Designing a minibinder against a Marinimicrobia beta barrel protein

The target is the transferrin-binding protein B C-lobe/N-lobe beta barrel domain-containing protein from a Marinimicrobia bacterium.

Target sequence: MYQYSGYDSLGVQIIEGSFFFEYGDSSSISGAWDFNVIGSPENIGPQTGEGEYIGTVENNQLLINLNPEWADNNVHLDGAIDGNKITGDWVYSGFAGSMNHGTFSAEK

Starting binder: QKEKFPRKFALSVLRELAKNEEFKEFLKEAVVEDEGIEEKLEKVLGNKEYQEVKIGGYELKVRTKSILKMILYFKREGEFEEVVKEVLQ

Computed backbone of the complex, before any changes:
Amino acid sequence: MYQYSGYDSLGVQIIEGSFFFEYGDSSSISGAWDFNVIGSPENIGPQTGEGEYIGTVENNQLLINLNPEWADNNVHLDGAIDGNKITGDWVYSGFAGSMNHGTFSAEK
Amino acid sequence: QKEKFPRKFALSVLRELAKNEEFKEFLKEAVVEDEGIEEKLEKVLGNKEYQEVKIGGYELKVRTKSILKMILYFKREGEFEEVVKEVLQ
Repeated sequence: MYQYSGYDSLGVQIIEGSFFFEYGDSSSISGAWDFNVIGSPENIGPQTGEGEYIGTVENNQLLINLNPEWADNNVHLDGAIDGNKITGDWVYSGFAGSMNHGTFSAEK
Repeated sequence: QKEKFPRKFALSVLRELAKNEEFKEFLKEAVVEDEGIEEKLEKVLGNKEYQEVKIGGYELKVRTKSILKMILYFKREGEFEEVVKEVLQ
């Protein structure tokens, strides 16, 4: 299980939580996430509460969709795996593209 | 941020919504009339945050305001009449 910290574009922590991932076939991953909001950030999309994600891992690059049930309301994680750590970006995307972004780190 | 709309996705969403006859008629009217698009869309889709559509065997949620933006995008680009023709084929 990874411990997760999410940050806004100014480097202020806005999310603290955890996610669990299991490997599926080939490069697929999935699992549960449980993120708590810190403070009152705006326009961060559906990355608070509990959910189930889908994603892939290839060449130590992690790509996650936190909200696979939405077609146009998604937070994606794009990270690099280095040992016990994952670092990268989250992007909140809608129909017309990116609406907000920030960074994240995770460690197990 | 690019104003690039995947045409295939848009057609899939609009086709699913056009199974409702009122939405189908809204599309035909919106081809020829630019006034009151938002109000008419709300009347047809209701005051709901999202619509449910089935695309490629997946049950997905699409925000109602995204459907409005999709329609306005194609009207601005001059493609809406053609999009509606493809939806209603």

All structures and outcomes here are computational predictions, not measurements.

The first candidate makes the swaps Ala10Ser/Lys69Leu, in the binder's first and fourth helices, where neither original residue steadily touches the target. Predicted binding strength seems higher than for the starting binder. The new residues make no steady contact either, so the contacts leave the gain unexplained. This becomes the template, the best design so far, on which further swaps are made.

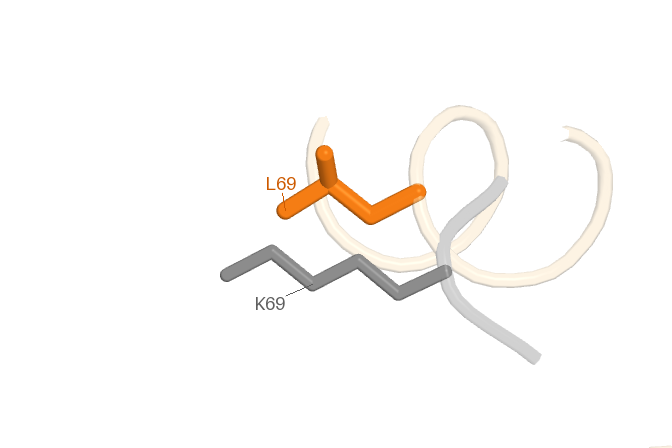
Lys69Leu, with the old side chain gray and the new one orange; target residues, blue in close-ups, are too distant to appear here. Only one of the repeated predictions is pictured each time, with dashes for its possible hydrogen bonds; the discussion ignores those that don't recur across predictions.

Phe9Ser/Arg63Trp replaces a ring lying against target Ala71 and Phe95, and a second-strand arginine that rests on target Trp70, Asp72 and Asn73 and forms a salt bridge with the aspartate. The prediction against the template: equivalent, so neither swap is kept. Ser9 retains only target Phe95. Trp63 loses the salt bridge but preserves the packing and a backbone hydrogen bond to target Asp72, suggesting that the charge is dispensable.

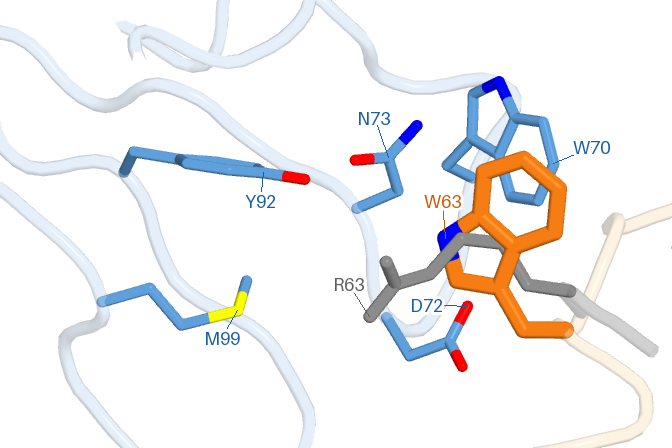
Arg63Trp beside target Trp70, Asp72 and Asn73.

Glu59Arg/Arg63Val changes that arginine again, along with a glutamate that grazes target Glu69. The binder is expected to bind just as tightly, and the template stays. Arg59 remains marginal despite its reversed charge. Val63 keeps the packing and backbone bond, which evidently accommodate very different side chains.

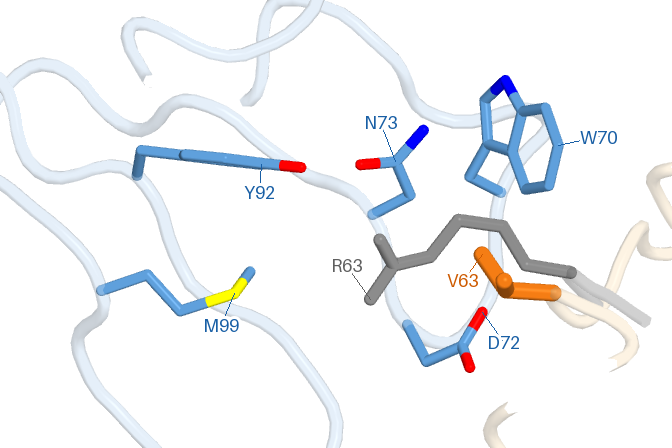
Arg63Val beside target Trp70, Asp72 and Asn73.

Pro6Met/Glu59Met alters residues that only brush target Phe95 and Glu69, respectively. It is likely an improvement in predicted binding, and both swaps enter the template. Met6 settles against target Phe95 as binder Phe5 loses that contact, while Met59 has no steady partner. Flexible, nonpolar methionine plausibly suits the aromatic ring, though neither swap is tested alone.

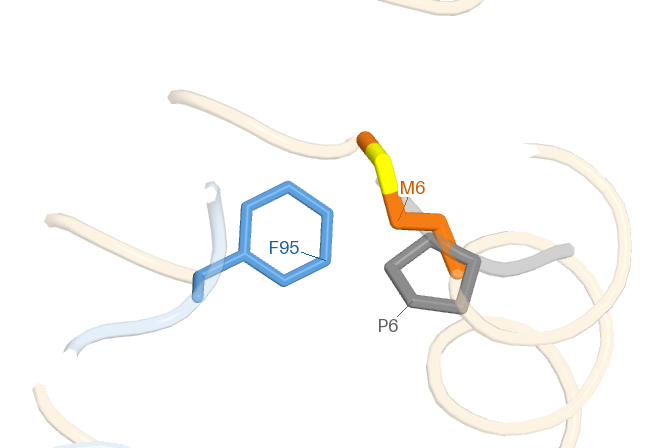
Pro6Met beside target Phe95.

Phe9Asp/Val62Met replaces the ring on target Ala71 and Phe95 and a valine skimming target Trp70, Ala71 and Asp72. Compared with the template, this candidate shows no change in computed affinity and is set aside. Asp9 keeps target Ala71, Met62 meets target Ala71 and Asp72, and binder Lys2 reaches target His76. Binder Met6 shifts from target Phe95 to Asp72 and Gly94. The new contacts may offset the lost ones.

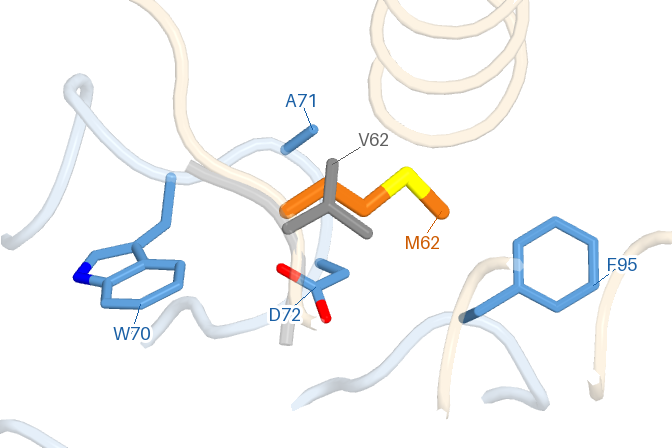
Val62Met beside target Trp70, Ala71, Asp72 and Phe95.

Ser10Val/Met70Phe changes two neighbors of target Phe95: the serine grazes it and the methionine presses against it. Set against the template, the variant is predicted to bind far more weakly. Val10 makes no steady contact, while Phe70 still meets the ring. A rigid phenylalanine may fit poorly where methionine can bend, but the contacts alone do not explain so large a loss.

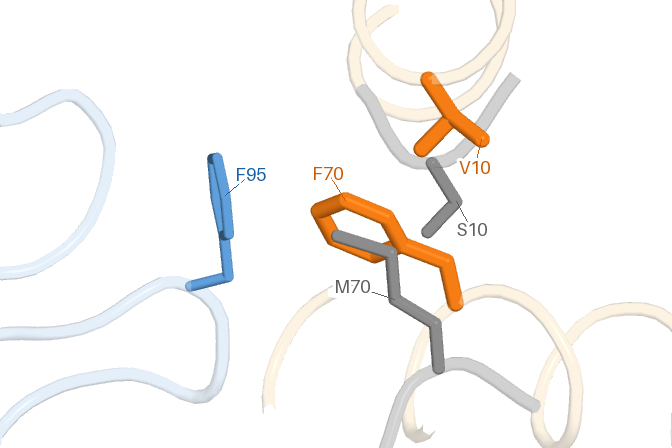
Ser10Val/Met70Phe beside target Phe95.

Phe9Tyr/Tyr50Leu adds a hydroxyl to the ring on target Ala71 and Phe95, and removes a first-strand ring lying on target Trp70. Modelled binding strength seems far lower than for the template. No reliable bound arrangement emerges. Since position 9 has tolerated serine and aspartate, losing Tyr50 is a reasonable suspect, although the larger Tyr9 could also crowd the interface.

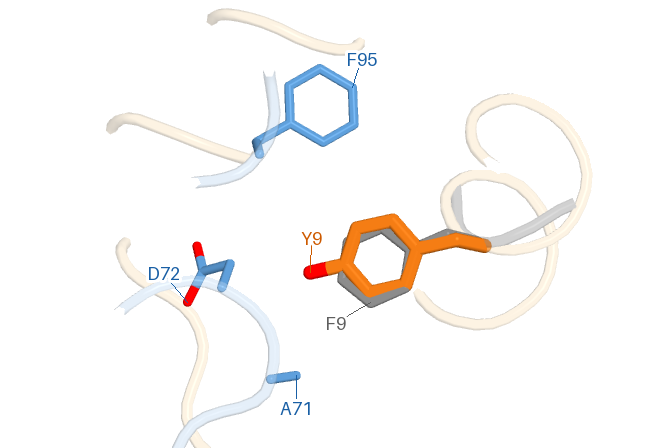
Phe9Tyr laid onto the template's pose, beside target Ala71, Asp72 and Phe95.

Val62Ser/Leu69Lys puts polar residues in place of the valine near target Trp70, Ala71 and Asp72 and a leucine that now leans on target Phe95. The prediction against the template: much weaker. Lys69 still reaches that ring, and Ser62 hydrogen-bonds to target Asp72. However, binder Ser66 loses its bond to that aspartate and binder Arg63 its packing there. This disruption may outweigh new contacts from binder Phe9 to target Asp72 and binder Tyr73 to target Phe95.

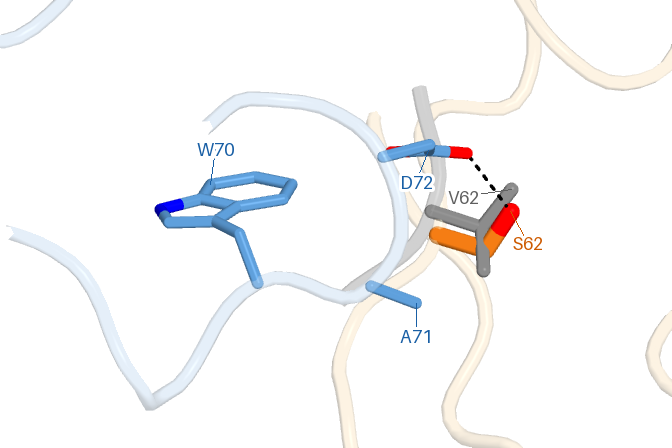
Val62Ser beside target Trp70, Ala71 and Asp72.

Lys61Met/Ser66Val changes the serine bonded to target Asp72 and a lysine that lies along target Glu69 and Trp70, pairing backbone to backbone with target Glu69 and Ala71. The binder is expected to bind far less tightly. Met61 preserves the lysine's contacts, whereas Val66 touches target Asp72 and Phe95 without a hydrogen bond. Leaving a carboxylate against a nonpolar group is the likelier cost.

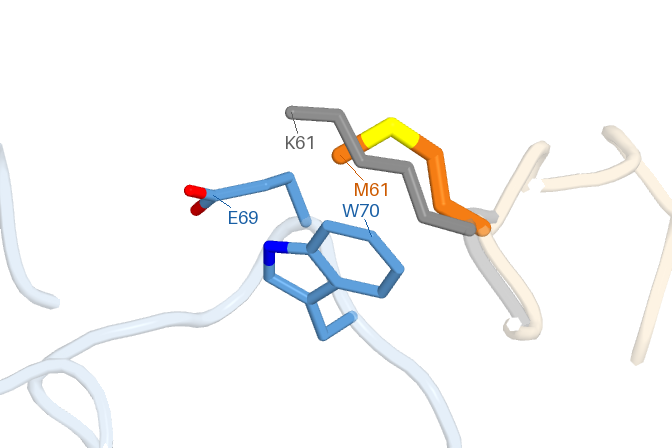
Lys61Met beside target Glu69 and Trp70.

Leu60Lys/Ser66Thr replaces a leucine resting on target Ala71 and the same serine bonded to target Asp72. It is likely a step up in predicted binding, and becomes the template. Lys60 keeps the leucine's contact and adds a hydrogen bond to the backbone of target Pro68. Thr66 keeps the serine's bond while fitting against target Asp72 and Phe95. Threonine offers valine's shape with serine's hydroxyl, which may suit this partly polar site, though either swap could supply the gain.

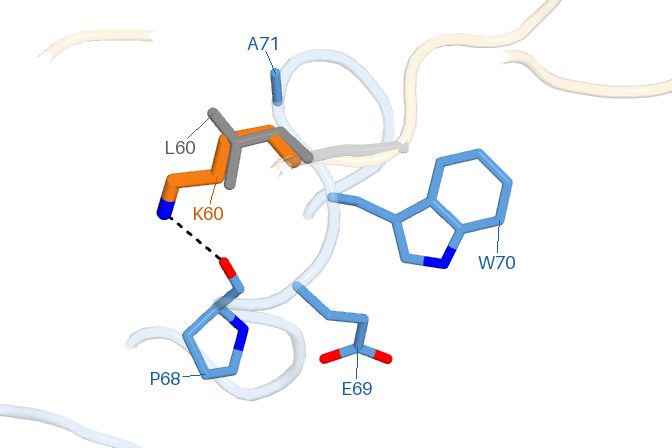
Leu60Lys beside target Pro68, Glu69, Trp70 and Ala71.

Ser10Trp/Arg63Gln changes the serine at the edge of target Phe95 and the arginine salt-bridged to target Asp72. Compared with the template, this candidate shows a large loss of computed affinity. Gln63 gives up only the salt bridge, which earlier candidates could spare. Trp10 reaches target Phe95 while binder Phe9 loses it, so crowding by tryptophan seems the more probable cause.

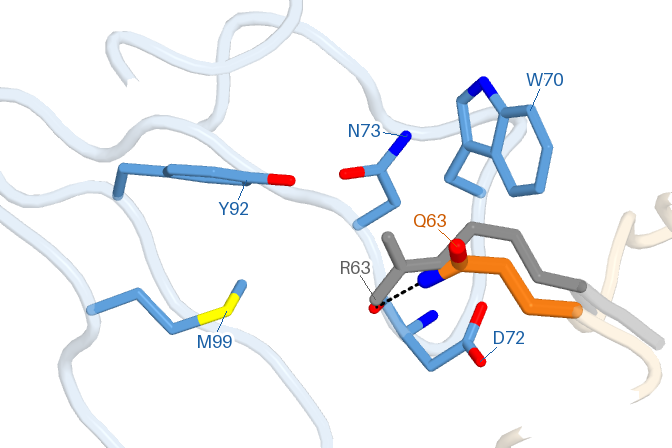
Arg63Gln beside target Trp70, Asp72 and Asn73.

Lys2Arg/Val62Ile swaps a lysine with no steady partner and a valine that now sits against target Asp72. Variant and template are predicted to bind about the same, so the template stands. Ile62 keeps the valine's contact, and Arg2 hydrogen-bonds to the backbone of target Gly94 and Phe95. Such bonds near a chain end may merely repay the cost of ordering a flexible side chain.

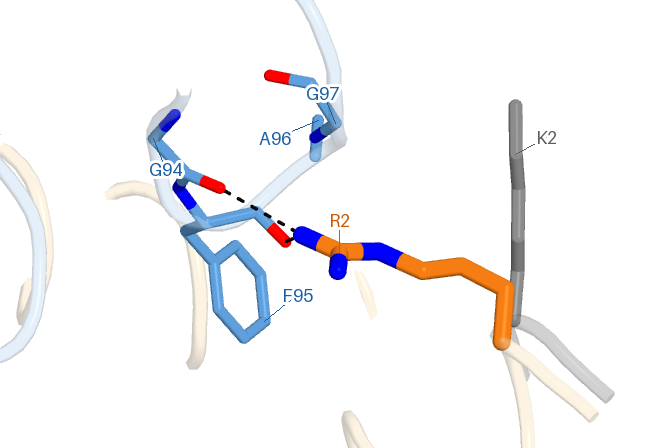
Lys2Arg beside target Gly94, Phe95, Ala96 and Gly97.

Met6Glu/Met70Ala replaces both methionines that lie against target Phe95. Predicted binding strength seems far lower than for the template. Glu6 scarcely reaches the ring and Ala70 has no steady contact. A charged residue and a short one probably leave this hydrophobic surface poorly covered.

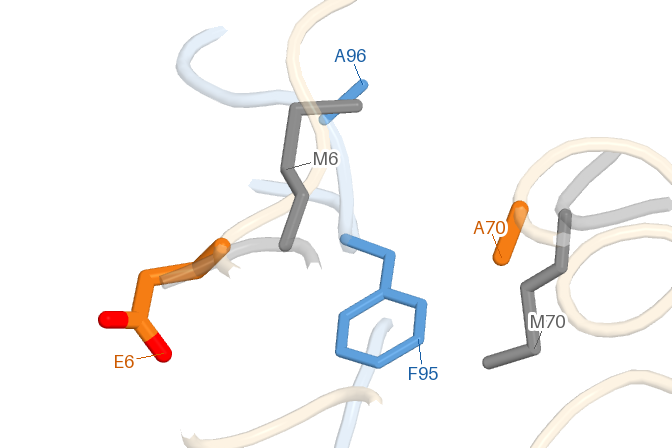
Met6Glu/Met70Ala beside target Phe95 and Ala96.

Gly56Asn/Val62Ile alters a loop glycine with no steady target contact and the valine on target Asp72. The prediction against the template: equivalent, and neither swap is kept. Asn56 finds no partner and Ile62 does what valine did, again suggesting that the extra carbon adds little.

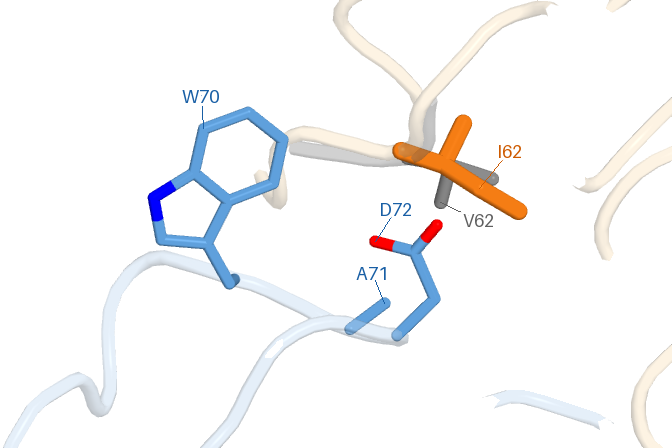
Val62Ile beside target Trp70, Ala71 and Asp72.

Lys60Asn/Thr66Lys replaces the residues that hydrogen-bond to target Pro68 and Asp72 and touch target Ala71 and Phe95. It is likely a major setback for predicted binding. The binder cannot be placed with confidence, so any reason is tentative: asparagine may be too short to reach, and lysine too long for threonine's space, despite the nearby negative charge.

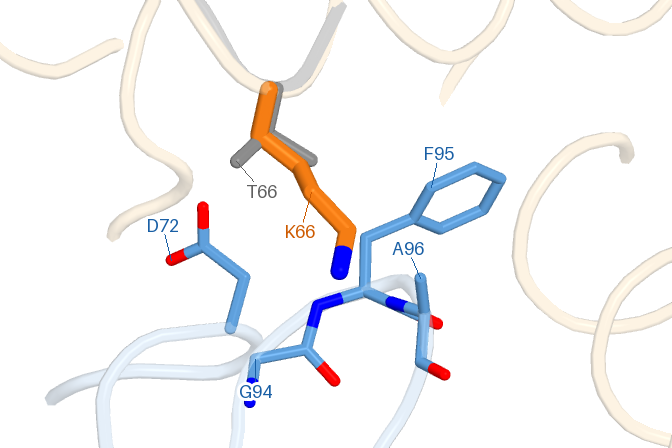
Thr66Lys laid onto the template's pose, beside target Asp72, Gly94, Phe95 and Ala96.

Gly56Asn/Leu69Ala pairs the same loop swap with shortening of a leucine that now only brushes target Phe95. Compared with the template, this candidate shows no change in modelled affinity and is not carried forward. Asn56 still lacks a partner and Ala69 still grazes the ring, so leucine's bulk appears unnecessary.

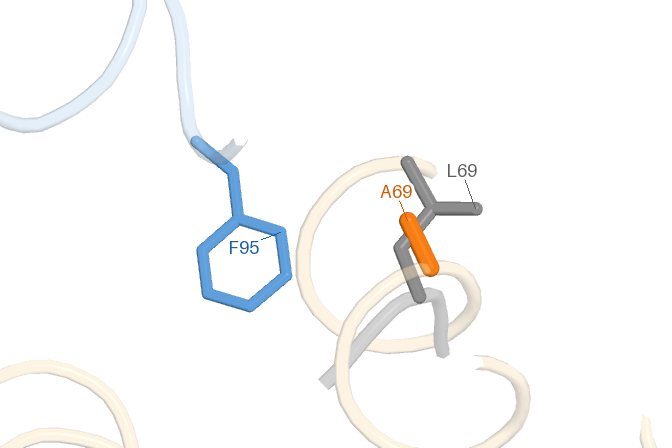
Leu69Ala beside target Phe95.

Lys61Ser/Val62Lys changes adjacent strand residues, one paired with the backbone of target Glu69 and Ala71, the other resting on target Asp72. Set against the template, the variant is predicted to bind far more weakly. There is no dependable model of its contacts. Serine may sacrifice packing against target Trp70, and losing valine, which favors strands, may unsettle the backbone pairing.

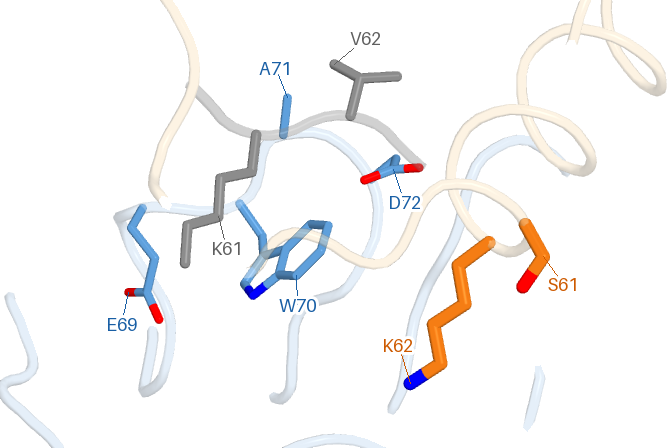
Lys61Ser/Val62Lys laid onto the template's pose, beside target Glu69, Trp70, Ala71 and Asp72.

Ser10Tyr/Met70Ile returns to the serine grazing target Phe95 and the methionine pressed against it. Computed binding strength seems lower than for the template. Both new residues and binder Leu69 engage the ring, but binder Met6 and Phe9 lose it. The new packing may displace a better-fitting arrangement.

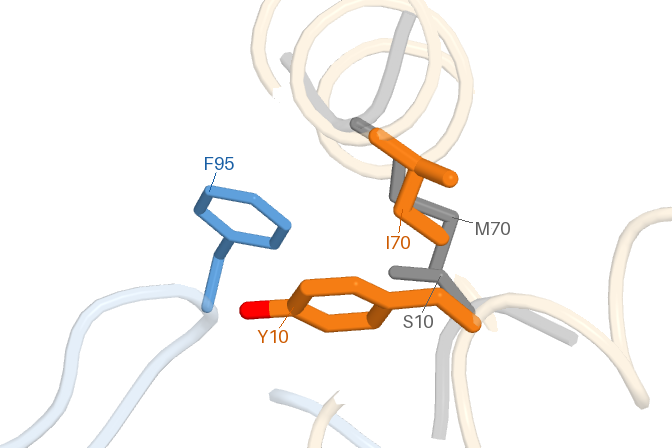
Ser10Tyr/Met70Ile beside target Phe95.

Leu69Arg/Tyr73Arg changes two fourth-helix residues on the fringe of target Phe95. The prediction against the template: much weaker. Both arginines remain on that fringe, so the contacts offer no explanation. Like charges one turn apart might strain the helix or sit poorly beside a hydrophobic patch.

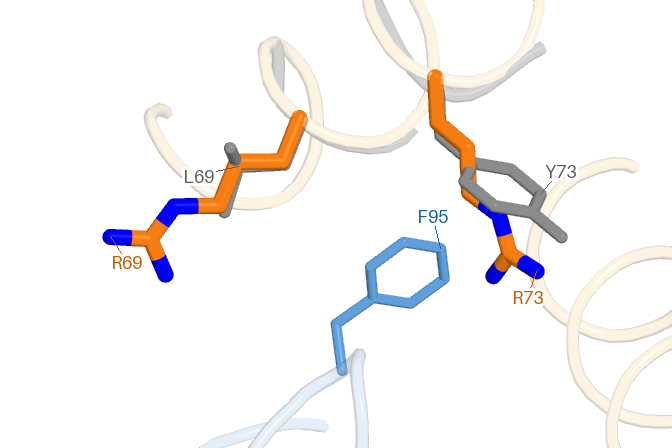
Leu69Arg/Tyr73Arg beside target Phe95.

The best design carries Pro6Met/Ala10Ser/Glu59Met/Leu60Lys/Ser66Thr/Lys69Leu. It is predicted to bind far better than the starting binder, with a confidently modelled interface.

Final binder: QKEKFMRKFSLSVLRELAKNEEFKEFLKEAVVEDEGIEEKLEKVLGNKEYQEVKIGGYMKKVRTKTILLMILYFKREGEFEEVVKEVLQ

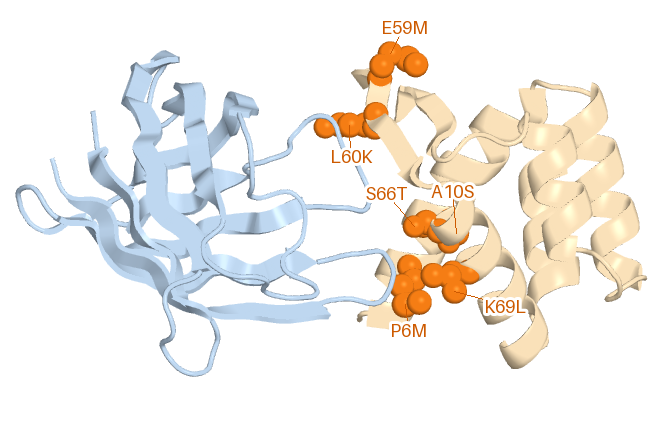
The final complex, with the target pale blue, the binder pale orange and side chains that differ from the start as orange spheres.

The predictions favor a binder that grips two target loop regions. Along target Pro68 to Asn73, they favor a strand with backbone hydrogen bonds from binder positions 61 and 63, a lysine at 60 reaching target Pro68, and a nonpolar residue at 62. Binder Tyr50 on target Trp70 is probably worth keeping. Binder position 63 accepts arginine, tryptophan or valine, so its salt bridge seems optional, whereas 66 appears to need a small hydroxyl-bearing side chain for target Asp72.

Around target Phe95, the predictions favor flexible, nonpolar cover from binder Met6 and Met70, with a small residue at 10. Binder position 9 tolerates smaller side chains, and 69 accepts leucine or alanine. Because every swap comes paired, the warnings are inferences: avoid bulk at binder position 10, replacing Met70, removing the hydroxyl at 66, polar residues at 62, and positive charge at 69 and 73.